# A nanobody against the flagellar assembly factor FliW

The surface that this nanobody covered on FliW, a flagellar assembly factor from Alicyclobacillaceae, combined hydrophobic side chains on strands with loops bearing aromatic and charged residues.

The target sequence was: MLIHTTRFGNLEVGDQQVLTFPKGLPGFEDLKRYVMIELEEYQPFLFMQSLEDPDLTFILMDPYPYVSDYPNRDTIRKEAGWDTVETGHILVRVIATIARNGVITLNLLAPILIHTRNNTGEQVILHAFNHLSFRYPLVMTCLKESTEVQGSCSY

The starting nanobody was: DVQLVESGGGLVHPGGSLRLSCAASGRTSSLAGMGWFRQAPGKDREFVAAIILLLEAEYYADSVQGRFTISRDNDKNSVYLQMNSLKPEDTAVYYCAALRKLSRGFGPEEFDYWGRGTQVTVSS

Predicted structure:
């Protein structure tokens, strides 16, 4: 399908690319359908574009290369009540907020879980891990070399 | 495959304003960011400002924060540097530069494409 977006202009989206949030996202409960846009130029960031609101784009990333000691997928699966979903079929993404001044923060407390077999998602709050920041700072200089497990890039 | 052309340089009195433009042509859809560097005589090329296009994030060197503003055209092929409250220390050749991919920082080594530069002179 052809969609119009404010951030990306016109995009062609295949039906198999549609990511559905049955409960929506907190604050955006009426917006249930999204597409993930992955651009090589903007790695490690991913864009989650609403199919229903052309102006709404979330910026996401995989937290694991950048955040030491983030709860593993099996732990998050259980905390979120996704016990019947095989861990290997779950992706964990966090919302990145990128301020106009370039400061990057990650919402570590409320990851987005994606079920890769049926293309559904849910934002969940990790209540048992309430010490996690929903505004975790990320330094720009760590974006390309953060495959290391040590947190020299985790300011 | 990307060409950058600067314009808008010139001579201005201290406290004055000047607006630099950079037009990008060629394979511009492959760019993640655009920005400005400057080089004064006898000094190393230094970062001034950058914008990461689809993240809409603006970065400034401390020496220009609050005085310079980077912006872009709606069609995303041009960026501008609005320079206000100019000082003699701002005198330099200003270079437009572009990034293909997000980088670790804003050293000159991180930028893939460069313009030829435009002279800015701030003098009484």
């Amino acid at each position: 399908m052809l969609i119009h977006t404010t951030r990306f202009g016109n995009l062609e989206v295949g039906d198999q690319q549609v990511l559905t949030f049955p409960k929506g996202l907190p604050g955006f409960e009426d917006l249930k359908r999204y597409v993930m846009i992955e651009l090589e130029e903007y790695q490690p960031f991913l864009f989650m574009q609403s199919l229903e609101d052309p102006d709404l784009t979330f910026i996401l990333m995989d937290p694991y290369p950048y955040v030491s000691d983030y709860p593993n997928r099996d732990t998050i699966r259980k905390e979120a009540g996704w016990d019947t979903v095989e861990t290997g079929h779950i992706l964990v993404r966090v919302i990145a907020t990128i301020a106009r001044n370039g400061v990057i923060t990650l919402n570590l407390l409320a990851p987005i879980l994606i079920h890769t077999r049926n293309n559904t998602g849910e934002q969940v709050i990790l209540h048992a891990f309430n010490h996690l920041s929903f505004r975790y700072p990320l330094v720009m200089t760590c974006l390309k070399e953060s495959t290391e497990v040590q947190g020299s890039c985790s300011y | 495959d990307v060409q950058l052309v600067e314009s808008g340089g010139g001579l201005v009195h201290p406290g004055g304003s000047l607006r630099l433009s950079c037009a990008a042509s060629g394979r511009t859809s492959s760019l993640a960011g655009m920005g400005w560097f400057r080089q004064a005589p006898g000094k190393d090329r230094e970062f001034v400002a950058a914008i990461i296009l689809l993240l809409e994030a603006e970065y400034y060197a401390d020496s220009v924060q609050g005085r310079f503003t980077i912006s872009r055209d709606n069609d995303k092929n041009s960026v501008y540097l609005q320079m206000n409250s100019l000082k003699p220390e701002d005198t330099a050749v200003y270079y437009c530069a572009a990034l293909r991919k997000l980088s670790r920082g804003f050293g000159p080594e991180e930028f893939d494409y460069w313009g030829r530069g435009t002279q800015v002179t701030v003098s009484s």

All structures and outcomes here were computed, and none was checked by experiment. A script chose the mutations, making each variant from the current lead, the best design up to that point. Numbering ran sequentially along each chain, without an antibody scheme, and every mutation was in the binder.

## CDR2 and CDR3 around the target's E40, E41 and Y42

The first variant carried L53→F, at a CDR2 leucine that only grazed target Y42. The binder bearing it was predicted to stick better than the starting design, and it became the current lead. The phenylalanine also just grazed Y42, but its neighbor L54 gained packing against target R7, so the benefit may have come indirectly, through the seating of the loop.

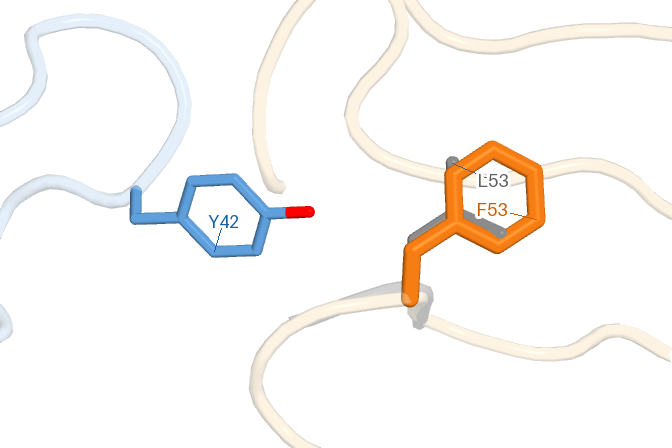
L53→F beside target Y42, with the old side chain in gray, the new one in orange and the target in blue. These views use one predicted model apiece and draw its polar contacts as dashes; a bond that most other predictions lack is treated as absent in the text.

K101→R changed a CDR3 lysine that lay against target E40 and E41 and formed a salt bridge with E40. The variant's predicted affinity stayed about level with the current lead, which was kept. Arginine made the same contacts, suggesting that either positive side chain suited this acidic pair.

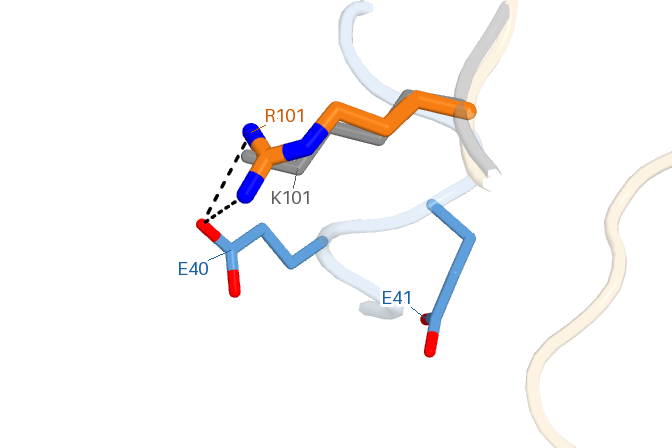
K101→R with target E40 and E41.

R104→Y replaced a CDR3 arginine whose backbone hydrogen-bonded to the backbone of target T141. Taken on its own, the mutation appeared to disfavor binding in the model, and it was dropped. Tyrosine bonded to the backbone of target Q43 and rested on L143 and K144, but the T141 bond disappeared, as did the packing of binder I52 on target Y42. The new contacts apparently did not repay those losses.

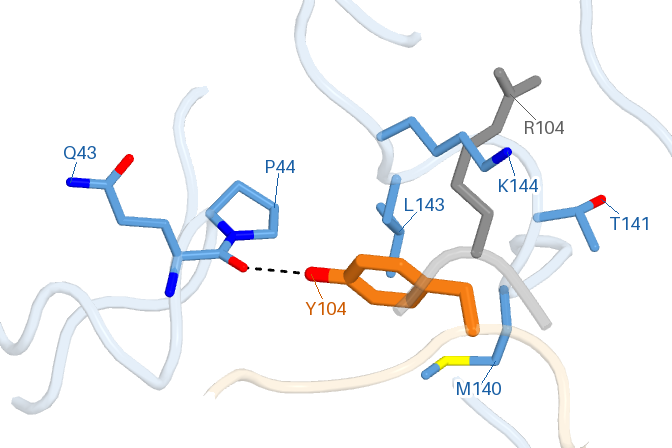
R104→Y among target Q43, T141, L143 and K144.

L54→D altered a CDR2 leucine that nestled among target R7, F8, Y42 and F47, with backbone hydrogen bonds to R7 and Y42. My reading of the prediction was that it greatly weakened binding, so the current lead stood. No reliable pose emerged. Aspartate probably stripped away hydrophobic contact while placing a charge among aromatic rings, where shedding water is costly.

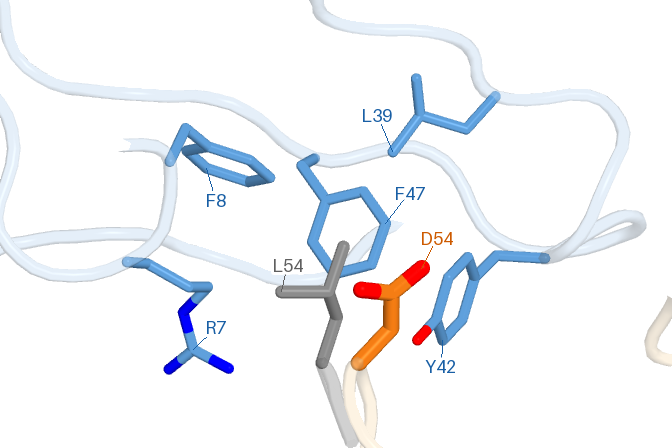
L54→D laid onto the earlier design's pose, with target R7, F8, Y42 and F47.

K101→H returned to the lysine that paired with target E40 and leaned on E41. The computed outcome was a less stable complex than the current lead's, and lysine stayed. Histidine still touched both glutamates but made no salt bridge; the pose shifted, and binder I52 lost its packing on target Y42. Histidine is mostly uncharged at neutral pH, which may explain why it could not stand in for lysine as arginine had.

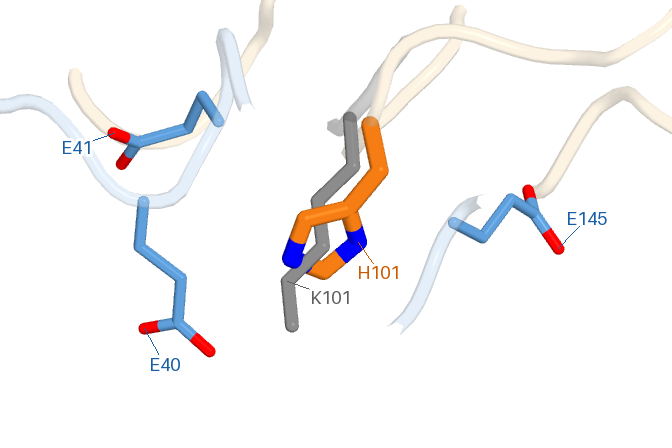
K101→H near target E40, E41 and E145.

## The three CDRs, from the target's Y42 to its C-terminal stretch

A32→S + Y59→H + S103→A involved all three CDRs. Binder A32 had packed and hydrogen-bonded against target Y42, Y59 had bonded to the backbone of target G102 while touching it and M140, and S103 had brushed M140. This binder was predicted to stick far worse than the current lead and was discarded. It could not be placed with confidence. Added polarity beside Y42 or a smaller ring at 59 might have hurt, but the effects could not be separated.

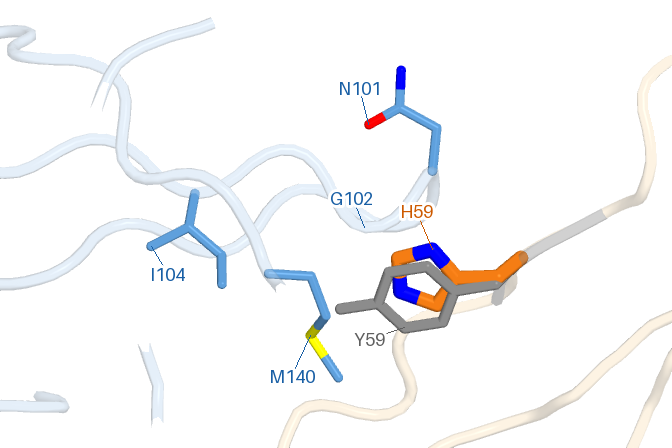
Y59→H laid onto the earlier design's pose, near target N101, G102 and M140.

I52→T + F53→L + L102→V changed three neighbors of target Y42. Binder I52 had pressed on it, F53 had skimmed it, and L102 had contacted it and target F45 while pairing backbones with E41. Predicted affinity sank far below the current lead, which remained. There was no dependable pose to inspect, though shorter, beta-branched side chains at 52 and 102 plausibly loosened the enclosure of Y42. The set also undid the earlier gain at 53.

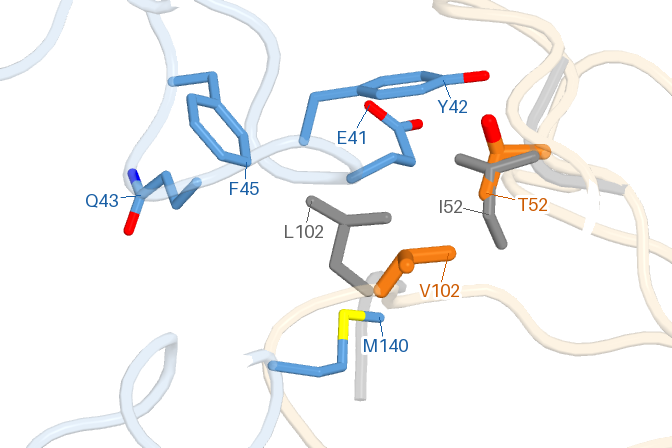
L102→V + I52→T laid onto the earlier design's pose, with target E41, Y42 and F45.

R104→S revisited the arginine whose backbone bonded to target T141. By itself, it appeared neutral for predicted binding and was not adopted. Serine lacked that bond but sat against target T141 and K144. Neither arginine nor its bond therefore seemed essential, and tyrosine's trouble may have come from its bulky ring.

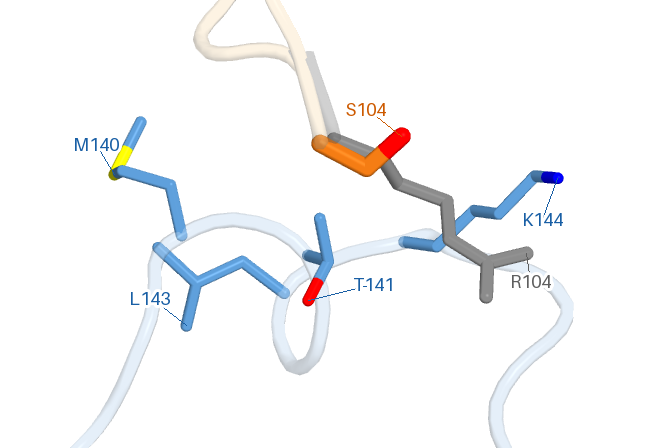
R104→S with target M140, T141, L143 and K144.

A32→Y + E56→L + R104→N replaced the alanine against target Y42, a CDR2 glutamate lightly touching target R7, A99 and R100, and the arginine bonded to target T141. I took the prediction to mean much weaker binding than the current lead's, and none was kept. The model found no convincing placement. Tyrosine might have crowded Y42, although this variant did not isolate that effect.

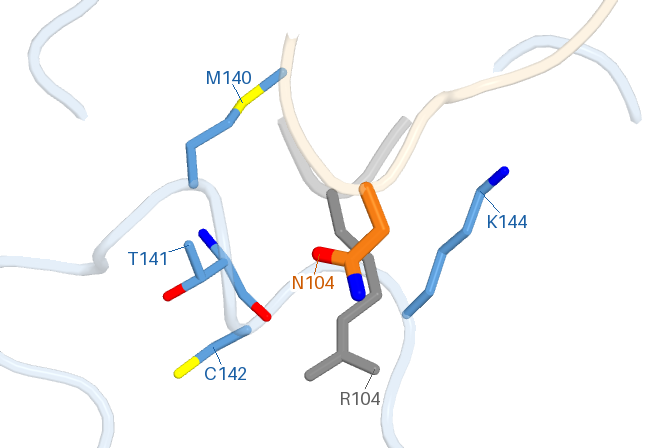
R104→N laid onto the earlier design's pose, near target T141, C142 and K144.

In L55→I + K101→G + R104→L, the original CDR2 leucine had lain against target Y42, F45, F47 and I98, the lysine against E40 and E41, and the arginine along the T141 backbone. The modelled result was a strongly destabilized complex, leaving the current lead in place. With no trustworthy pose, I could only suspect some mix of altered shape in the hydrophobic patch, a lost salt bridge and a floppier CDR3.

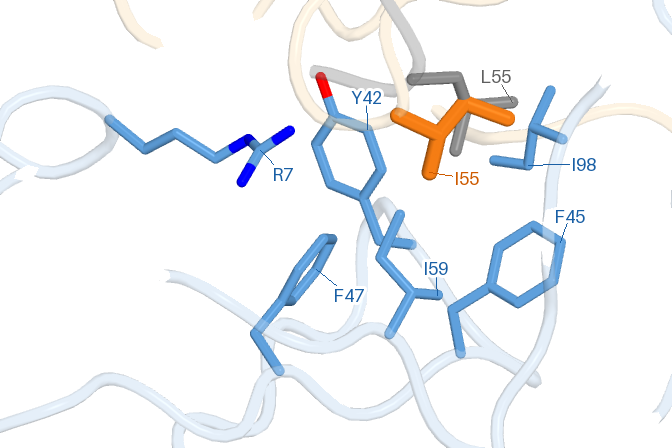
L55→I among target Y42, F45, F47, I59 and I98.

## CDR1 and CDR2 beside the target's E41, R7 and R100

S30→N changed a CDR1 serine at the fringe of target E41. The binder bearing it was expected to stick about as well as the current lead, so serine stayed. Asparagine made equally faint contact, as seemed natural for an exchange of neutral polar residues at the edge.

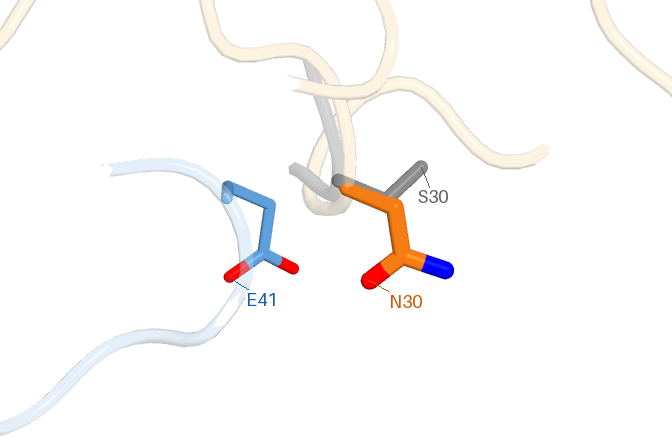
S30→N beside target E41.

E56→Q removed the charge from the glutamate that skirted target R7, A99 and R100. Computed affinity remained roughly level with the current lead, and the mutation was left behind. The pose shifted, with glutamine still just reaching R7 and R100. The charge apparently contributed little in this setting.

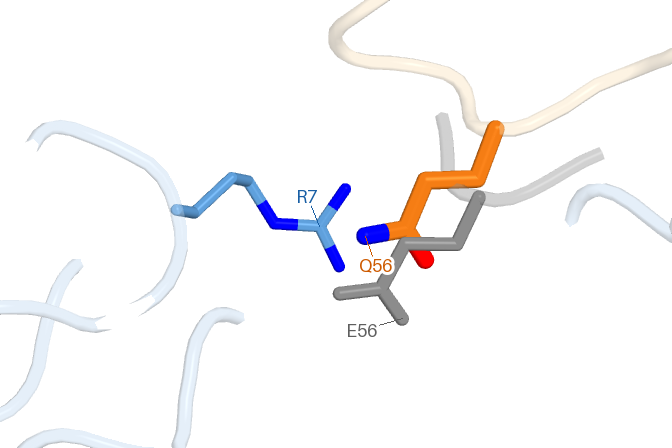
E56→Q beside target R7.

L31→I + I52→F + A57→H replaced a CDR1 leucine glancing off target Y42, the isoleucine resting on that ring, and a CDR2 alanine loosely bordering target I98, A99, R100 and G102. Taken together, they appeared to disfavor predicted binding heavily, and the current lead held. The binding geometry was uncertain. Larger rings at 52 or 57 may not have fitted, but no single mutation could be blamed.

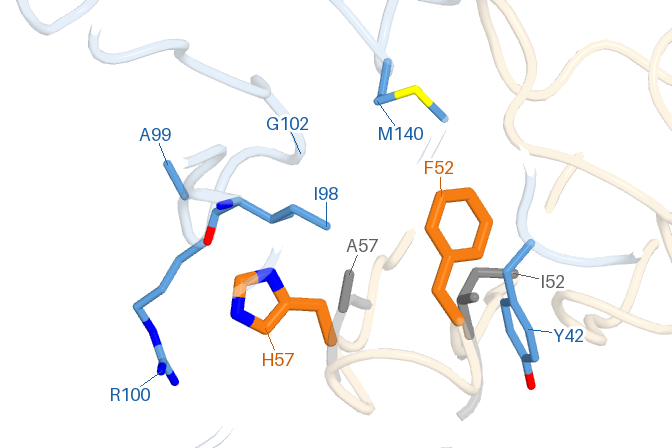
A57→H + I52→F with target Y42, I98, R100 and M140.

S30→R + A32→V + G105→T changed the serine near target E41, the alanine on target Y42 and a CDR3 glycine with no lasting target contact. My reading of the model was that binding strengthened, and this variant became the current lead. Binder R30 formed a salt bridge with E41, V32 packed against both E41 and Y42 while keeping the backbone hydrogen bond, and T105 brushed target T141. The pose shifted, and binder K101 lost its packing on target E40 and E41. A closer CDR1 grip on E41 was a plausible reason, though the credit belonged to the set.

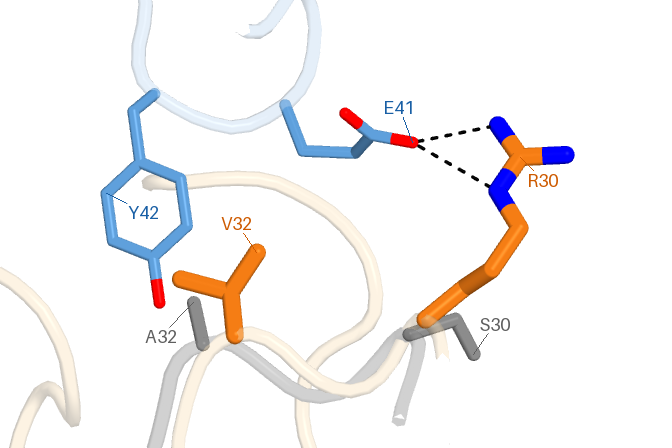
A32→V + S30→R with target E41 and Y42.

## The target's M140 and the hydrophobic patch

Y59→L replaced a CDR2 tyrosine that by now lay against target G102, T141 and Y155. The predicted outcome was a more stable complex, and the variant took over as the current lead. Leucine settled on target M140 and T141. Elsewhere, binder A57 gained packing on M140, binder Y60 made a backbone hydrogen bond to target N101, and binder K101 again leaned on target E41. The smaller aliphatic side chain probably suited the methionine and let its neighbors approach.

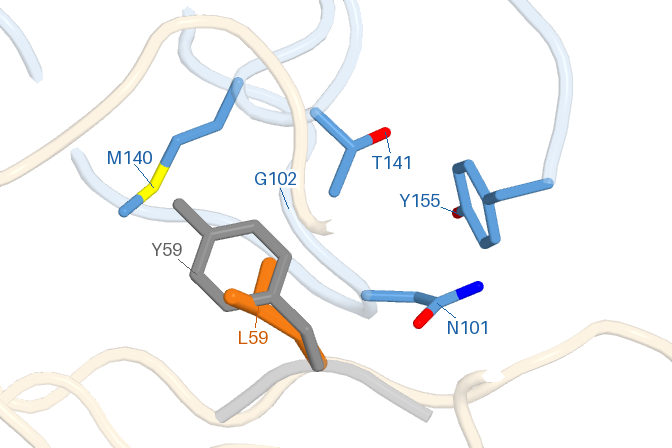
Y59→L among target N101, G102, M140, T141 and Y155.

L31→F + V32→A + L59→F altered the leucine that grazed target Y42, the valine on target E41 and Y42, and the leucine on target M140 and T141. This binder was predicted to stick worse than the current lead and was set aside. Positions 31 and 32 kept their contacts, while F59 touched target G102 and M140. Binder E58 picked up target R100 through packing, a backbone bond and a salt bridge. However, the new contacts of binder A57 and Y60 vanished, and binder L55 came away from target I59. A ring at 59 may have reversed leucine's benefit, though the other mutations could have contributed.

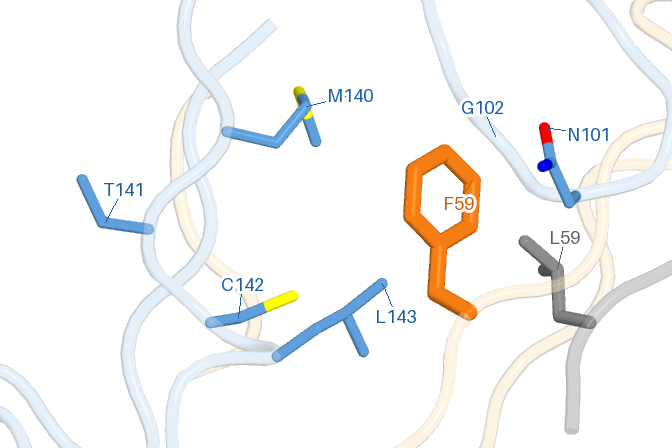
L59→F with target N101, G102, M140 and T141.

L31→E + L55→Q + L102→M replaced three leucines. The first had skimmed target Y42, the second had contacted target Y42, F45, F47, I59 and M140, and the third had touched Y42 and F45 while bonding to the E41 backbone. Predicted affinity fell far below the current lead, which was retained. Binder E31 stayed peripheral and M102 preserved leucine's contacts, whereas Q55 lost target F45 and M140 and gained I98. The pose shifted, breaking contacts made by binder I52, A57 and Y60. A polar amide in the hydrophobic patch seemed the likeliest cause, but it was never tested alone.

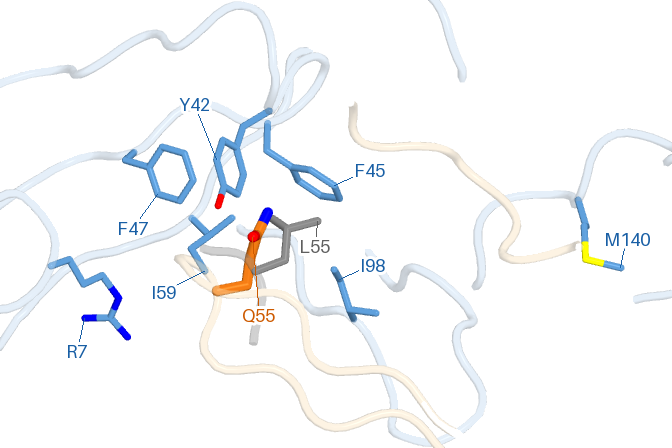
L55→Q among target Y42, F45, F47, I59, I98 and M140.

## The whole interface

The best design carried S30→R + A32→V + L53→F + Y59→L + G105→T. It was predicted to bind far better than the start, with a confidently modelled interface.

Its sequence was: DVQLVESGGGLVHPGGSLRLSCAASGRTSRLVGMGWFRQAPGKDREFVAAIIFLLEAELYADSVQGRFTISRDNDKNSVYLQMNSLKPEDTAVYYCAALRKLSRTFGPEEFDYWGRGTQVTVSS

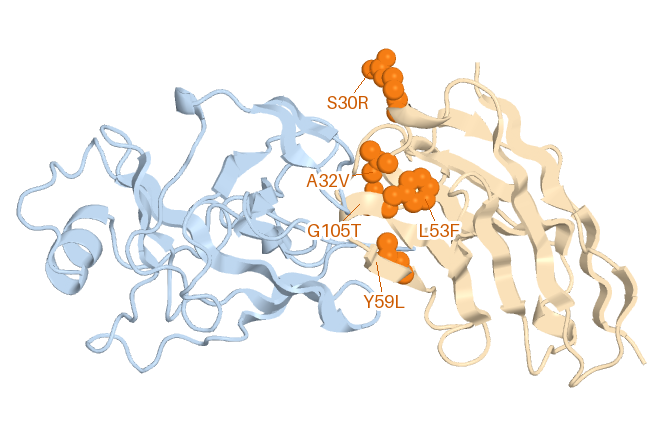
The final complex, with the target in pale blue, the binder in pale orange and the side chains that differ from the start as orange spheres.

The predictions favored a binder that surrounded target Y42 and the adjacent hydrophobic patch with aliphatic side chains. Binder L54 and L55 formed the center, supported by V32, I52 and L102, with backbone hydrogen bonds from positions 32, 54 and 102. Single mutations supported phenylalanine over leucine at binder position 53, and leucine over tyrosine at 59, beside target M140.

Near target E40 and E41, the predictions favored positive charge: lysine or arginine at binder position 101, and perhaps arginine at 30, which was tested only alongside V32 and T105. The edges were more tolerant, accepting asparagine at 30, glutamine at 56 and serine at 104.

They argued against aspartate at binder position 54, histidine at 101 and tyrosine at 104. Less directly, since the evidence came from combined mutations, they also argued against making L55 polar or beta-branched, and against bulky rings at binder positions 32, 52 and 57.